Target, a DUF4160 domain-containing protein from Alphaproteobacteria: MPVIFRQDGFRFFFYSNEGSPLEPIHVHVRKGEGDAKFWLSPVGLAASDGFDARTLRQLEKIVQDRATFIERAWHEHFG

Starting antibody Fv: VH: QITLKESGPTLVKPTQTLTLTCTFSGFSLATDPSADSWIRQPPGKALEWLALITYLDKKFNNPSLKSRLTVTKDTSKNQVVLTMTNMDPVDTATYYCARVKGLGGLAYWGQGTLVTVSS VL: DIQMTQSPSSLSTSVGDRVTITCRASQGIDIYLAWYQQKPGKAPKLLIYEASKLQSGVASRFSGSGSGTDFTFTISSLQPEDVATYFCQQGFPDPLTFGQGTKLEIK

Predicted structure:
């Protein structure tokens, strides 16, 4: 399970088995017991547990600001 | 063999719009994922990144030039196009296209094209 | 924007010497740093990516190390063909940014 980057104590990563070419590009985020999944095309929340609304807005901004990097990492990881 | 080649005008007058085309061979923009950048280098100065477009058509323009830059791609022609409005003599530079390898290295570069902006 | 600061700005040394160039990022960029060689009138050539990975076809005398904010590029034994300007570049957040360059010459 490769962590692509860390920011503000959050880990942004892909699951190895989830990265089928058929699934839309996305990134998982974890901090403590909280987790979230964000789509990249377009950027938007797919699922979350254990984060409040302010945190989810913060995470969405981070994903938006890193969207080109996350896409490059996705293609490097999954082909 | 992967190659990139910039084409477009070499002399532009102040206020005109510059359009540069990067043509790729040896791979396909339609099927080979990565990201492509435009970079410029004024004579004797450092490289300045201008814009990037990804395989999934995400775009980022350098914020210092954001309103002046448009980047697009035409996968049927295997081309990436940069448009830069309101050219000024300070924009005189060699313009490169380049393709990302991995997570941020620019492994493939065109030879560059010098664009001179003068009246 | 992440500022990339190289040191030194120029360097003159002898064939066979060890060359060291440093690059500092204004914010953490993990390992996502690249090093380039540029000769007059030519496009930059990628030497090192992801801080320490040698690009295919690049001589083994070139190496890189570092993570976070502090990075080092080394030529273990300078050759005459290594006269060039060397740049670092961060590839983590947009906009991608370059160091100002280090001009390397032979005495």
């Amino acid at each position: 399970m490769p962590v692509i980057f860390r920011q503000d104590g959050f880990r942004f990563f892909f699951y190895s088995n989830e990265g089928s070419p058929l699934e839309p590009i996305h990134v998982h985020v974890r901090k403590g017991e909280g987790d979230a999944k964000f789509w990249l095309s377009p950027v938007g929340l797919a699922a979350s547990d254990g984060f409040d609304a302010r945190t989810l807005r913060q995470l969405e901004k981070i994903v938006q600001d890193r969207a080109t990097f996350i896409e490059r990492a996705w293609h490097e990881h999954f082909g | 063999q992967i190659t990139l080649k910039e084409s477009g005008p070499t002399l532009v007058k102040p206020t005109q719009t510059l359009t540069l085309t990067c043509t790729f061979s040896g791979f396909s923009l339609a099927t080979d994922p990565s990201a492509d950048s435009w970079i410029r280098q004024p004579p004797g100065k450092a490289l300045e990144w201008l814009a990037l477009i990804t395989y999934l058509d995400k775009k980022f323009n350098n914020p210092s030039l954001k309103s002046r830059l448009t980047v697009t791609k035409d996968t049927s022609k295997n081309q990436v196009v940069l448009t830069m409005t309101n050219m000024d003599p300070v924009d005189t530079a060699t313009y490169y296209c380049a393709r990302v390898k991995g997570l941020g290295g620019l492994a493939y570069w065109g030879q560059g094209t010098l664009v001179t902006v003068s009246s | 924007d992440i500022q990339m600061t190289q040191s030194p700005s120029s360097l003159s040394t002898s064939v066979g010497d060890r060359v060291t160039i440093t690059c500092r990022a204004s914010q953490g960029i993990d390992i996502y740093l690249a090093w380039y060689q540029q000769k007059p009138g030519k496009a930059p050539k990628l030497l090192i990516y992801e801080a320490s990975k040698l690009q295919s076809g690049v001589a083994s005398r070139f190496s890189g190390s570092g993570s976070g904010t502090d990075f080092t590029f080394t030529i273990s034994s300078l050759q005459p063909e290594d006269v060039a300007t060397y740049f670092c570049q961060q590839g983590f957040p947009d906009p991608l940014t370059f160091g100002q360059g280090t001009k390397l010459e032979i005495k």

The site centered on a helical stretch of the target from Asp65 to Glu76, together with strand residues Ile4 to Gln7 and loop residues including Leu40. In the starting design, CDR-H2 met target Thr68 and Glu71, CDR-H3 lay against Phe69, Arg72 and Ala73, and the light chain reached Ile4, Phe5 and the helix. Residues were numbered sequentially along each chain. All structures and binding outcomes were computational estimates, and none was measured.

Heavy-chain Val100Phe, in CDR-H3, enhanced predicted target binding. Both side chains packed against target Arg72, but an aromatic ring offers arginine a broader surface and a possible cation–π interaction, which may explain the gain. Light-chain Glu50 also came near the similarly charged target Glu76. This variant became the working design, the background for further mutation.

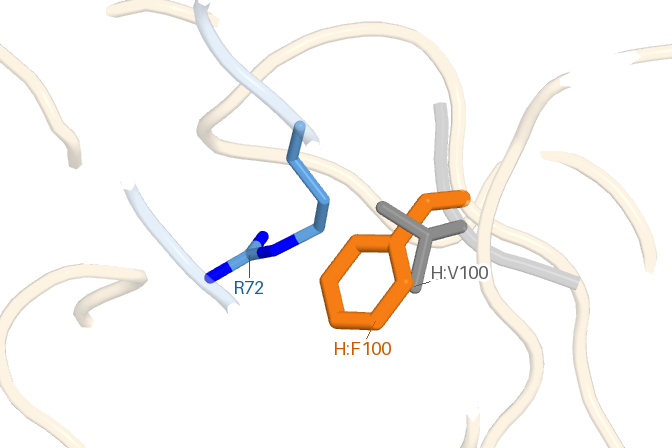
Heavy-chain Val100Phe beside target Arg72, with the old side chain in gray, the new one in orange and the target in blue. Throughout, dashed lines are the polar contacts of just the one model drawn; the text follows the consensus of the predictions, so the two can differ.

The predicted grip of the heavy-chain Phe100Asp design on the target loosened sharply. Phenylalanine had rested against target Arg72, whereas the aspartate variant could not be placed reliably. Although aspartate could in principle pair with arginine, its standing below both valine and phenylalanine suggested a need for nonpolar packing here.

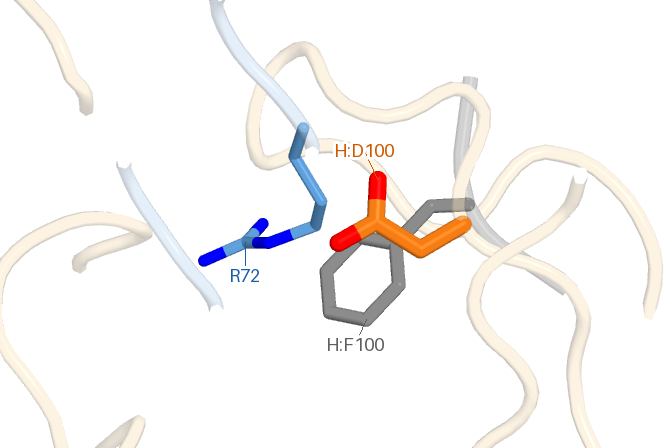
Heavy-chain Phe100Asp superimposed on the earlier pose, with target Arg72.

Against the working design, light-chain Phe92Leu won on predicted binding and was carried forward. This CDR-L3 residue touched target Phe5, Arg66 and Phe69 both before and after mutation. Elsewhere, light-chain Asp30 gained a hydrogen bond to the backbone of target Arg6, the backbones of light-chain Asp94 and target Asp65 became hydrogen-bonded, and heavy-chain Leu56 reached target His75. The smaller hydrophobic side chain may have let the surrounding loops settle closer.

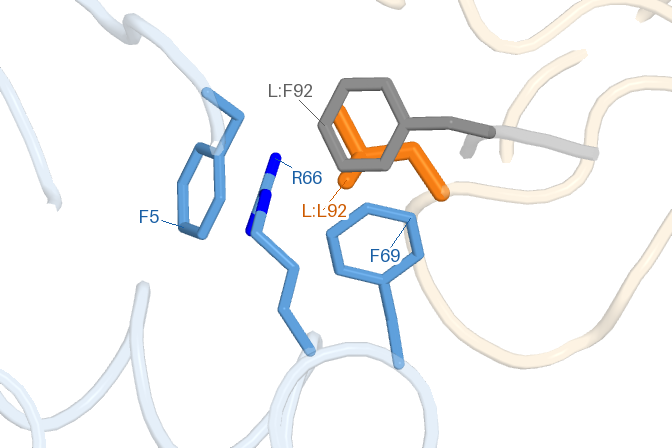
Light-chain Phe92Leu among target Phe5, Arg66 and Phe69.

Heavy-chain Leu103Arg enhanced modelled binding and was added to the working design. Leucine in this CDR-H3 position had lain against target Phe69, Arg72 and Ala73. Arginine gave up the Arg72 contact, kept the others, and engaged target Glu76 through a salt bridge and a hydrogen bond from its own backbone. Its aliphatic stem and charged tip apparently suited a nonpolar patch bordered by an acid. Light-chain Tyr32 also gained contact with target Phe5, while the approach of light-chain Glu50 to target Glu76, absent in the preceding design, returned.

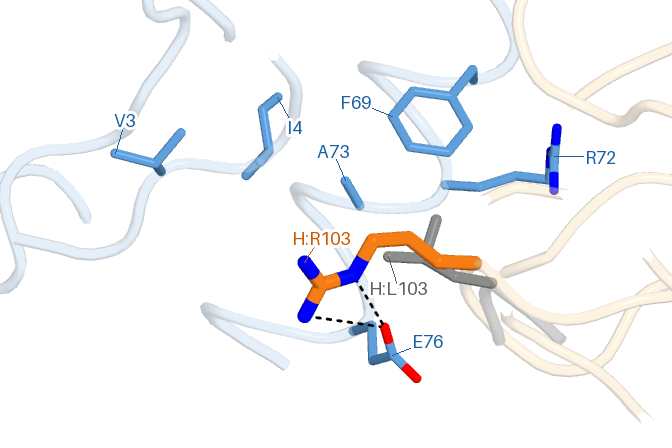
Heavy-chain Leu103Arg with target Phe69, Arg72, Ala73 and Glu76.

With light-chain Asp30Thr, the computed hold on the target became much looser. The CDR-L1 aspartate had touched target Phe5 and hydrogen-bonded to the backbone of Arg6, and no dependable binding mode emerged for the variant. A neutral, branched threonine may be a poor substitute for a carboxylate accepting a bond from a backbone amide.

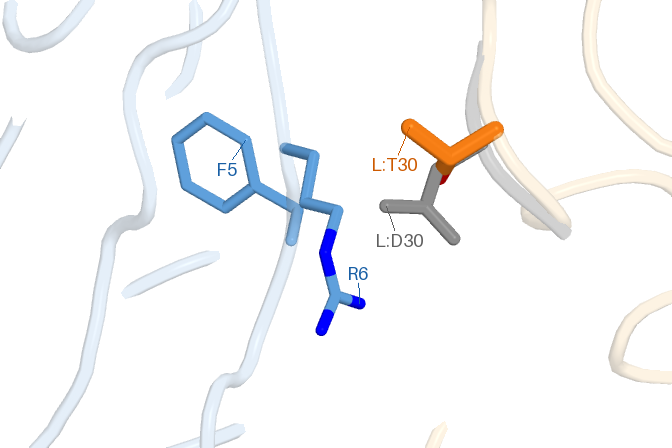
Light-chain Asp30Thr overlaid on the earlier pose, near target Phe5 and Arg6.

Heavy-chain Arg103Trp was predicted to lose heavily to the working design on binding. The arrangement of the complex became uncertain, so new contacts could not be assigned. Tryptophan cannot reproduce the salt bridge to target Glu76, and its rigid ring may also have fitted poorly against Phe69 and Ala73.

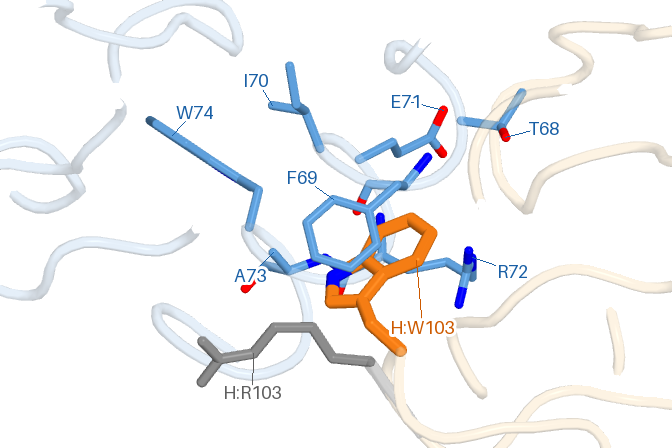
Heavy-chain Arg103Trp placed on the earlier pose, alongside target Phe69, Arg72 and Ala73.

Heavy-chain Lys58Arg, in CDR-H2, left predicted binding about the same. Arginine kept the hydrogen bond to the backbone of target Leu40 and the packing against Ala67 and Thr68. It added packing against Leu40, a hydrogen bond to Ser41 and a salt bridge to Glu71. However, the backbone of heavy-chain Tyr55 lost its bond to that same glutamate, possibly offsetting the additions. Lys58 was retained.

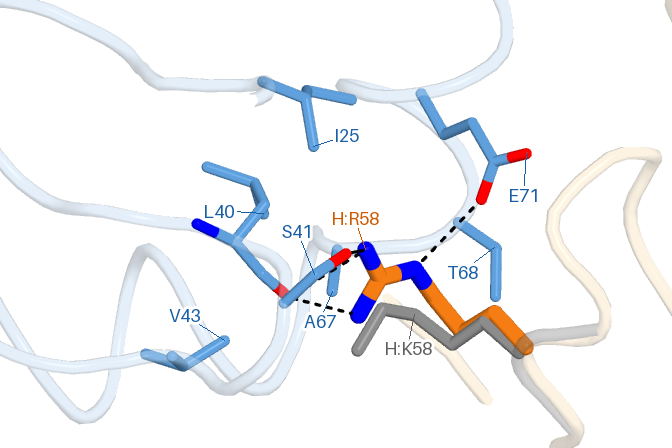
Heavy-chain Lys58Arg with target Leu40, Ser41, Ala67, Thr68 and Glu71.

The modelled grip of the light-chain Asp30Trp design weakened greatly. The antibody had no well-defined placement on the target. An indole cannot accept the hydrogen bond that aspartate took from the backbone of target Arg6, and any aromatic pairing with Phe5 seemingly failed to compensate.

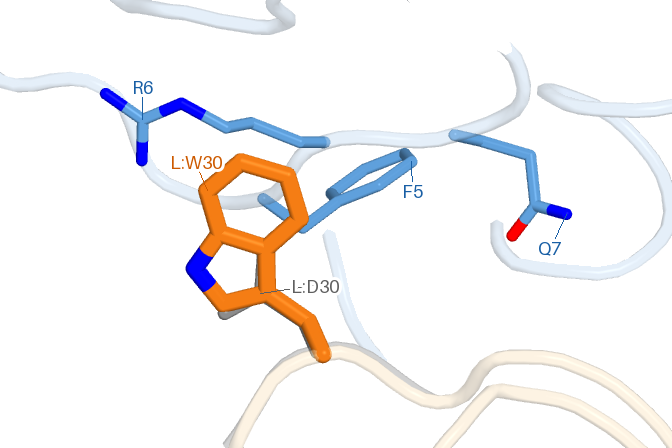
Light-chain Asp30Trp superimposed on the earlier pose, with target Phe5, Arg6 and Gln7.

Compared with the working design, heavy-chain Tyr55Phe lost by a wide margin on expected binding. The CDR-H2 tyrosine had leaned on target His75 and hydrogen-bonded to Glu71, whereas phenylalanine only grazed both. Because that bond came from the tyrosine backbone, the contacts did not explain why removing the hydroxyl was so disruptive.

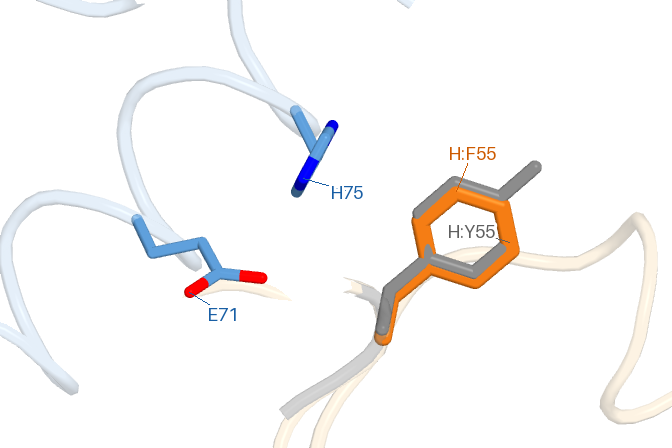
Heavy-chain Tyr55Phe beside target Glu71 and His75.

Heavy-chain Pro33Gln roughly preserved computed binding. Glutamine took over the contact that this CDR-H1 proline had made with target His75, although the backbone of heavy-chain Arg103 no longer bonded to target Glu76. The proline ring thus appeared dispensable, but the mutation offered no clear benefit and was not kept.

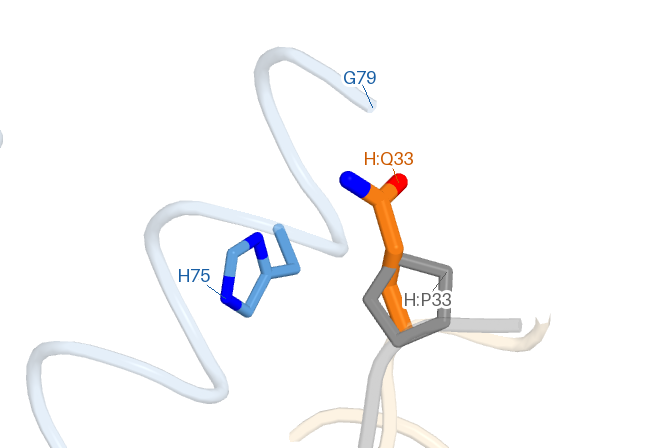
Heavy-chain Pro33Gln near target His75 and Gly79.

The predicted grip of the heavy-chain Pro33Val design loosened considerably. Valine still touched target His75, but backbone hydrogen bonds were lost from heavy-chain Tyr55 and Leu56 to target Glu71, and from heavy-chain Gly102 to target Arg72. Since glutamine was tolerated, branching close to the main chain may have displaced the neighboring loops.

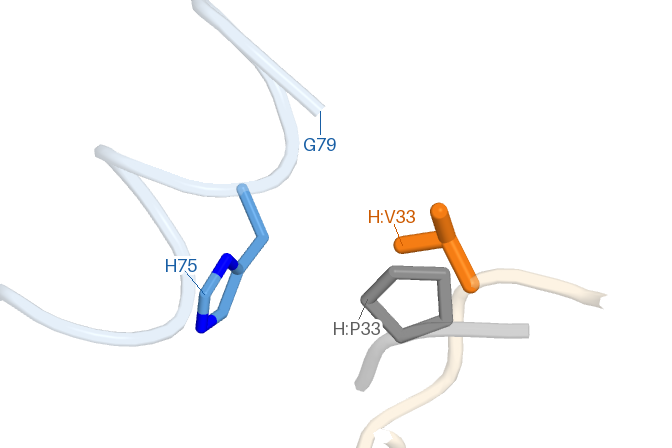
Heavy-chain Pro33Val near target His75 and Gly79.

Heavy-chain Arg103Met fell far behind the working design in modelled binding. Methionine packed against target Phe69, Ala73 and Glu76 but made neither the salt bridge nor the backbone hydrogen bond, and light-chain Tyr32 lost contact with target Phe5. With leucine and tryptophan also ranking below arginine, the positive charge seemed to supply something that nonpolar bulk could not.

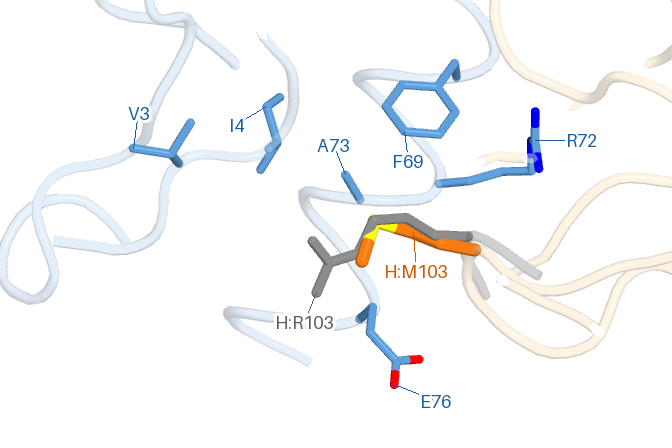
Heavy-chain Arg103Met with target Phe69, Ala73 and Glu76.

Light-chain Pro93Tyr, in CDR-L3, diminished predicted binding. Tyrosine maintained the packing against target Arg66 and added a hydrogen bond to it. Across the interface, heavy-chain Pro33 shifted from target His75 to Gly79, heavy-chain Lys58 gained contacts with target Ser41 and Glu71, and heavy-chain Thr54 lost its packing against target Thr68 and its bond to Glu71. This rearrangement may have cost more than the local bond provided.

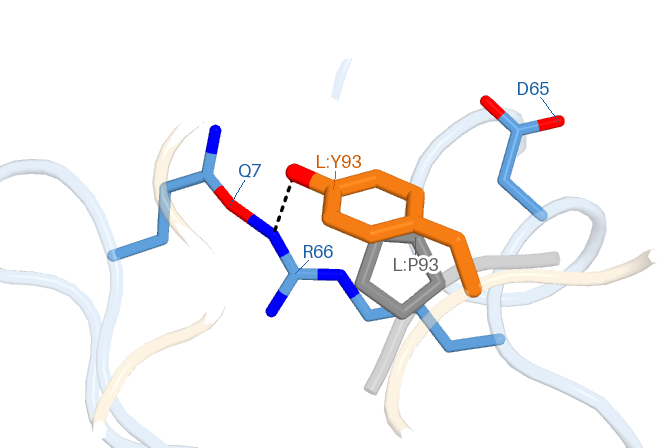
Light-chain Pro93Tyr with target Gln7, Asp65 and Arg66.

With light-chain Asp30Pro, the expected grip slackened severely, and no trustworthy model of the complex was obtained. Proline has no side-chain acceptor for the backbone of target Arg6 and may also have distorted CDR-L1. Like threonine and tryptophan, it removed the carboxylate, the simplest common explanation for the losses at this position.

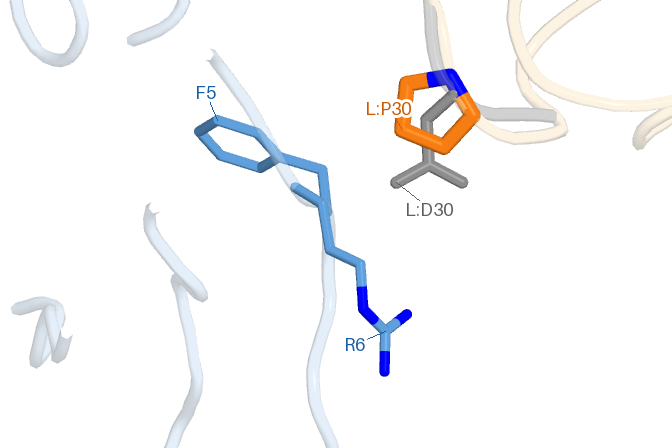
Light-chain Asp30Pro overlaid on the earlier pose, beside target Phe5 and Arg6.

Against the working design, heavy-chain Thr54Asn lost substantially on computed binding. The CDR-H2 threonine had nestled against target Thr68 and Glu71 while hydrogen-bonding to the latter, and the variant's position on the target was unresolved. Asparagine can also donate a hydrogen bond, so the shorter reach of the threonine hydroxyl and the packing of its methyl group probably mattered.

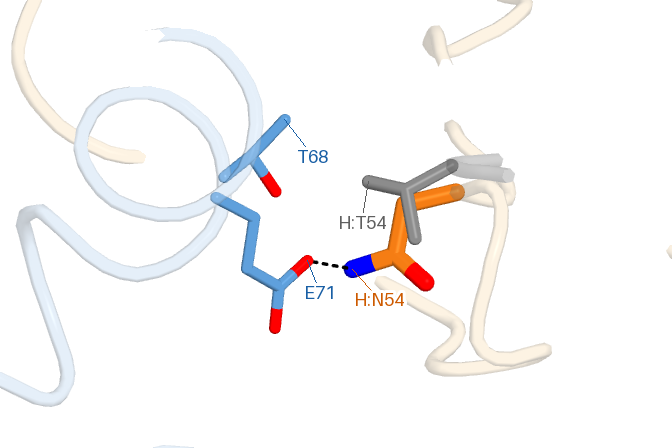
Heavy-chain Thr54Asn placed on the earlier pose, with target Thr68 and Glu71.

Heavy-chain Gly104His greatly diminished predicted binding. Glycine had only brushed target Arg72, and histidine made similarly marginal contact with target Glu76, so direct contacts did not account for the loss. CDR-H3 may have needed the small size or backbone freedom of glycine next to heavy-chain Arg103.

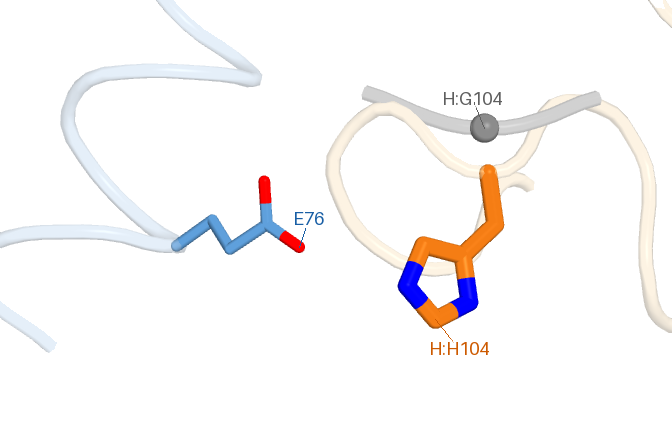
Heavy-chain Gly104His near target Glu76.

The best design of the series combined heavy-chain Val100Phe and Leu103Arg with light-chain Phe92Leu. It ranked far above the starting design in predicted binding, and its interface was modelled with confidence.

Final sequence: VH: QITLKESGPTLVKPTQTLTLTCTFSGFSLATDPSADSWIRQPPGKALEWLALITYLDKKFNNPSLKSRLTVTKDTSKNQVVLTMTNMDPVDTATYYCARFKGRGGLAYWGQGTLVTVSS VL: DIQMTQSPSSLSTSVGDRVTITCRASQGIDIYLAWYQQKPGKAPKLLIYEASKLQSGVASRFSGSGSGTDFTFTISSLQPEDVATYFCQQGLPDPLTFGQGTKLEIK

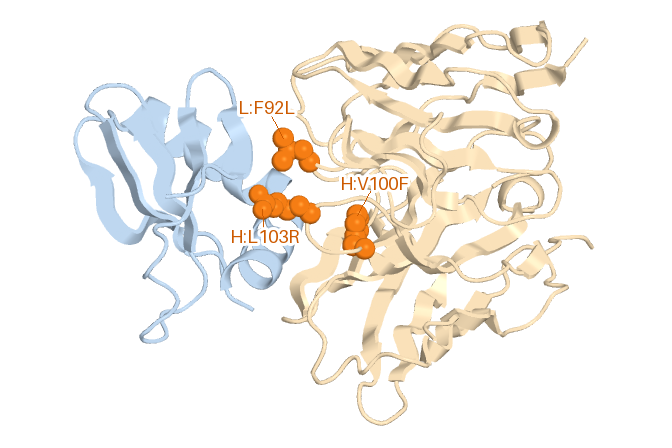
The final complex, with the target in pale blue, the antibody in pale orange and side chains differing from the start as orange spheres.

Overall, the predictions favored an aromatic ring at heavy-chain position 100 against target Arg72, and a long cationic side chain at heavy-chain position 103 reaching from target Phe69 and Ala73 to Glu76. Leucine was preferred to phenylalanine at light-chain position 92, among target Phe5, Arg66 and Phe69. The predictions also favored keeping light-chain Asp30 at the backbone of target Arg6, heavy-chain Thr54 and Tyr55 around target Glu71 and His75, heavy-chain Gly104 and light-chain Pro93.

In the heavy chain, glutamine at position 33 and arginine at 58 were tolerated, whereas valine at 33, aspartate at 100 and nonpolar residues at 103 were disfavored. Added contacts brought no predicted advantage when they came at the expense of the CDR-H2 hydrogen bonds to target Glu71.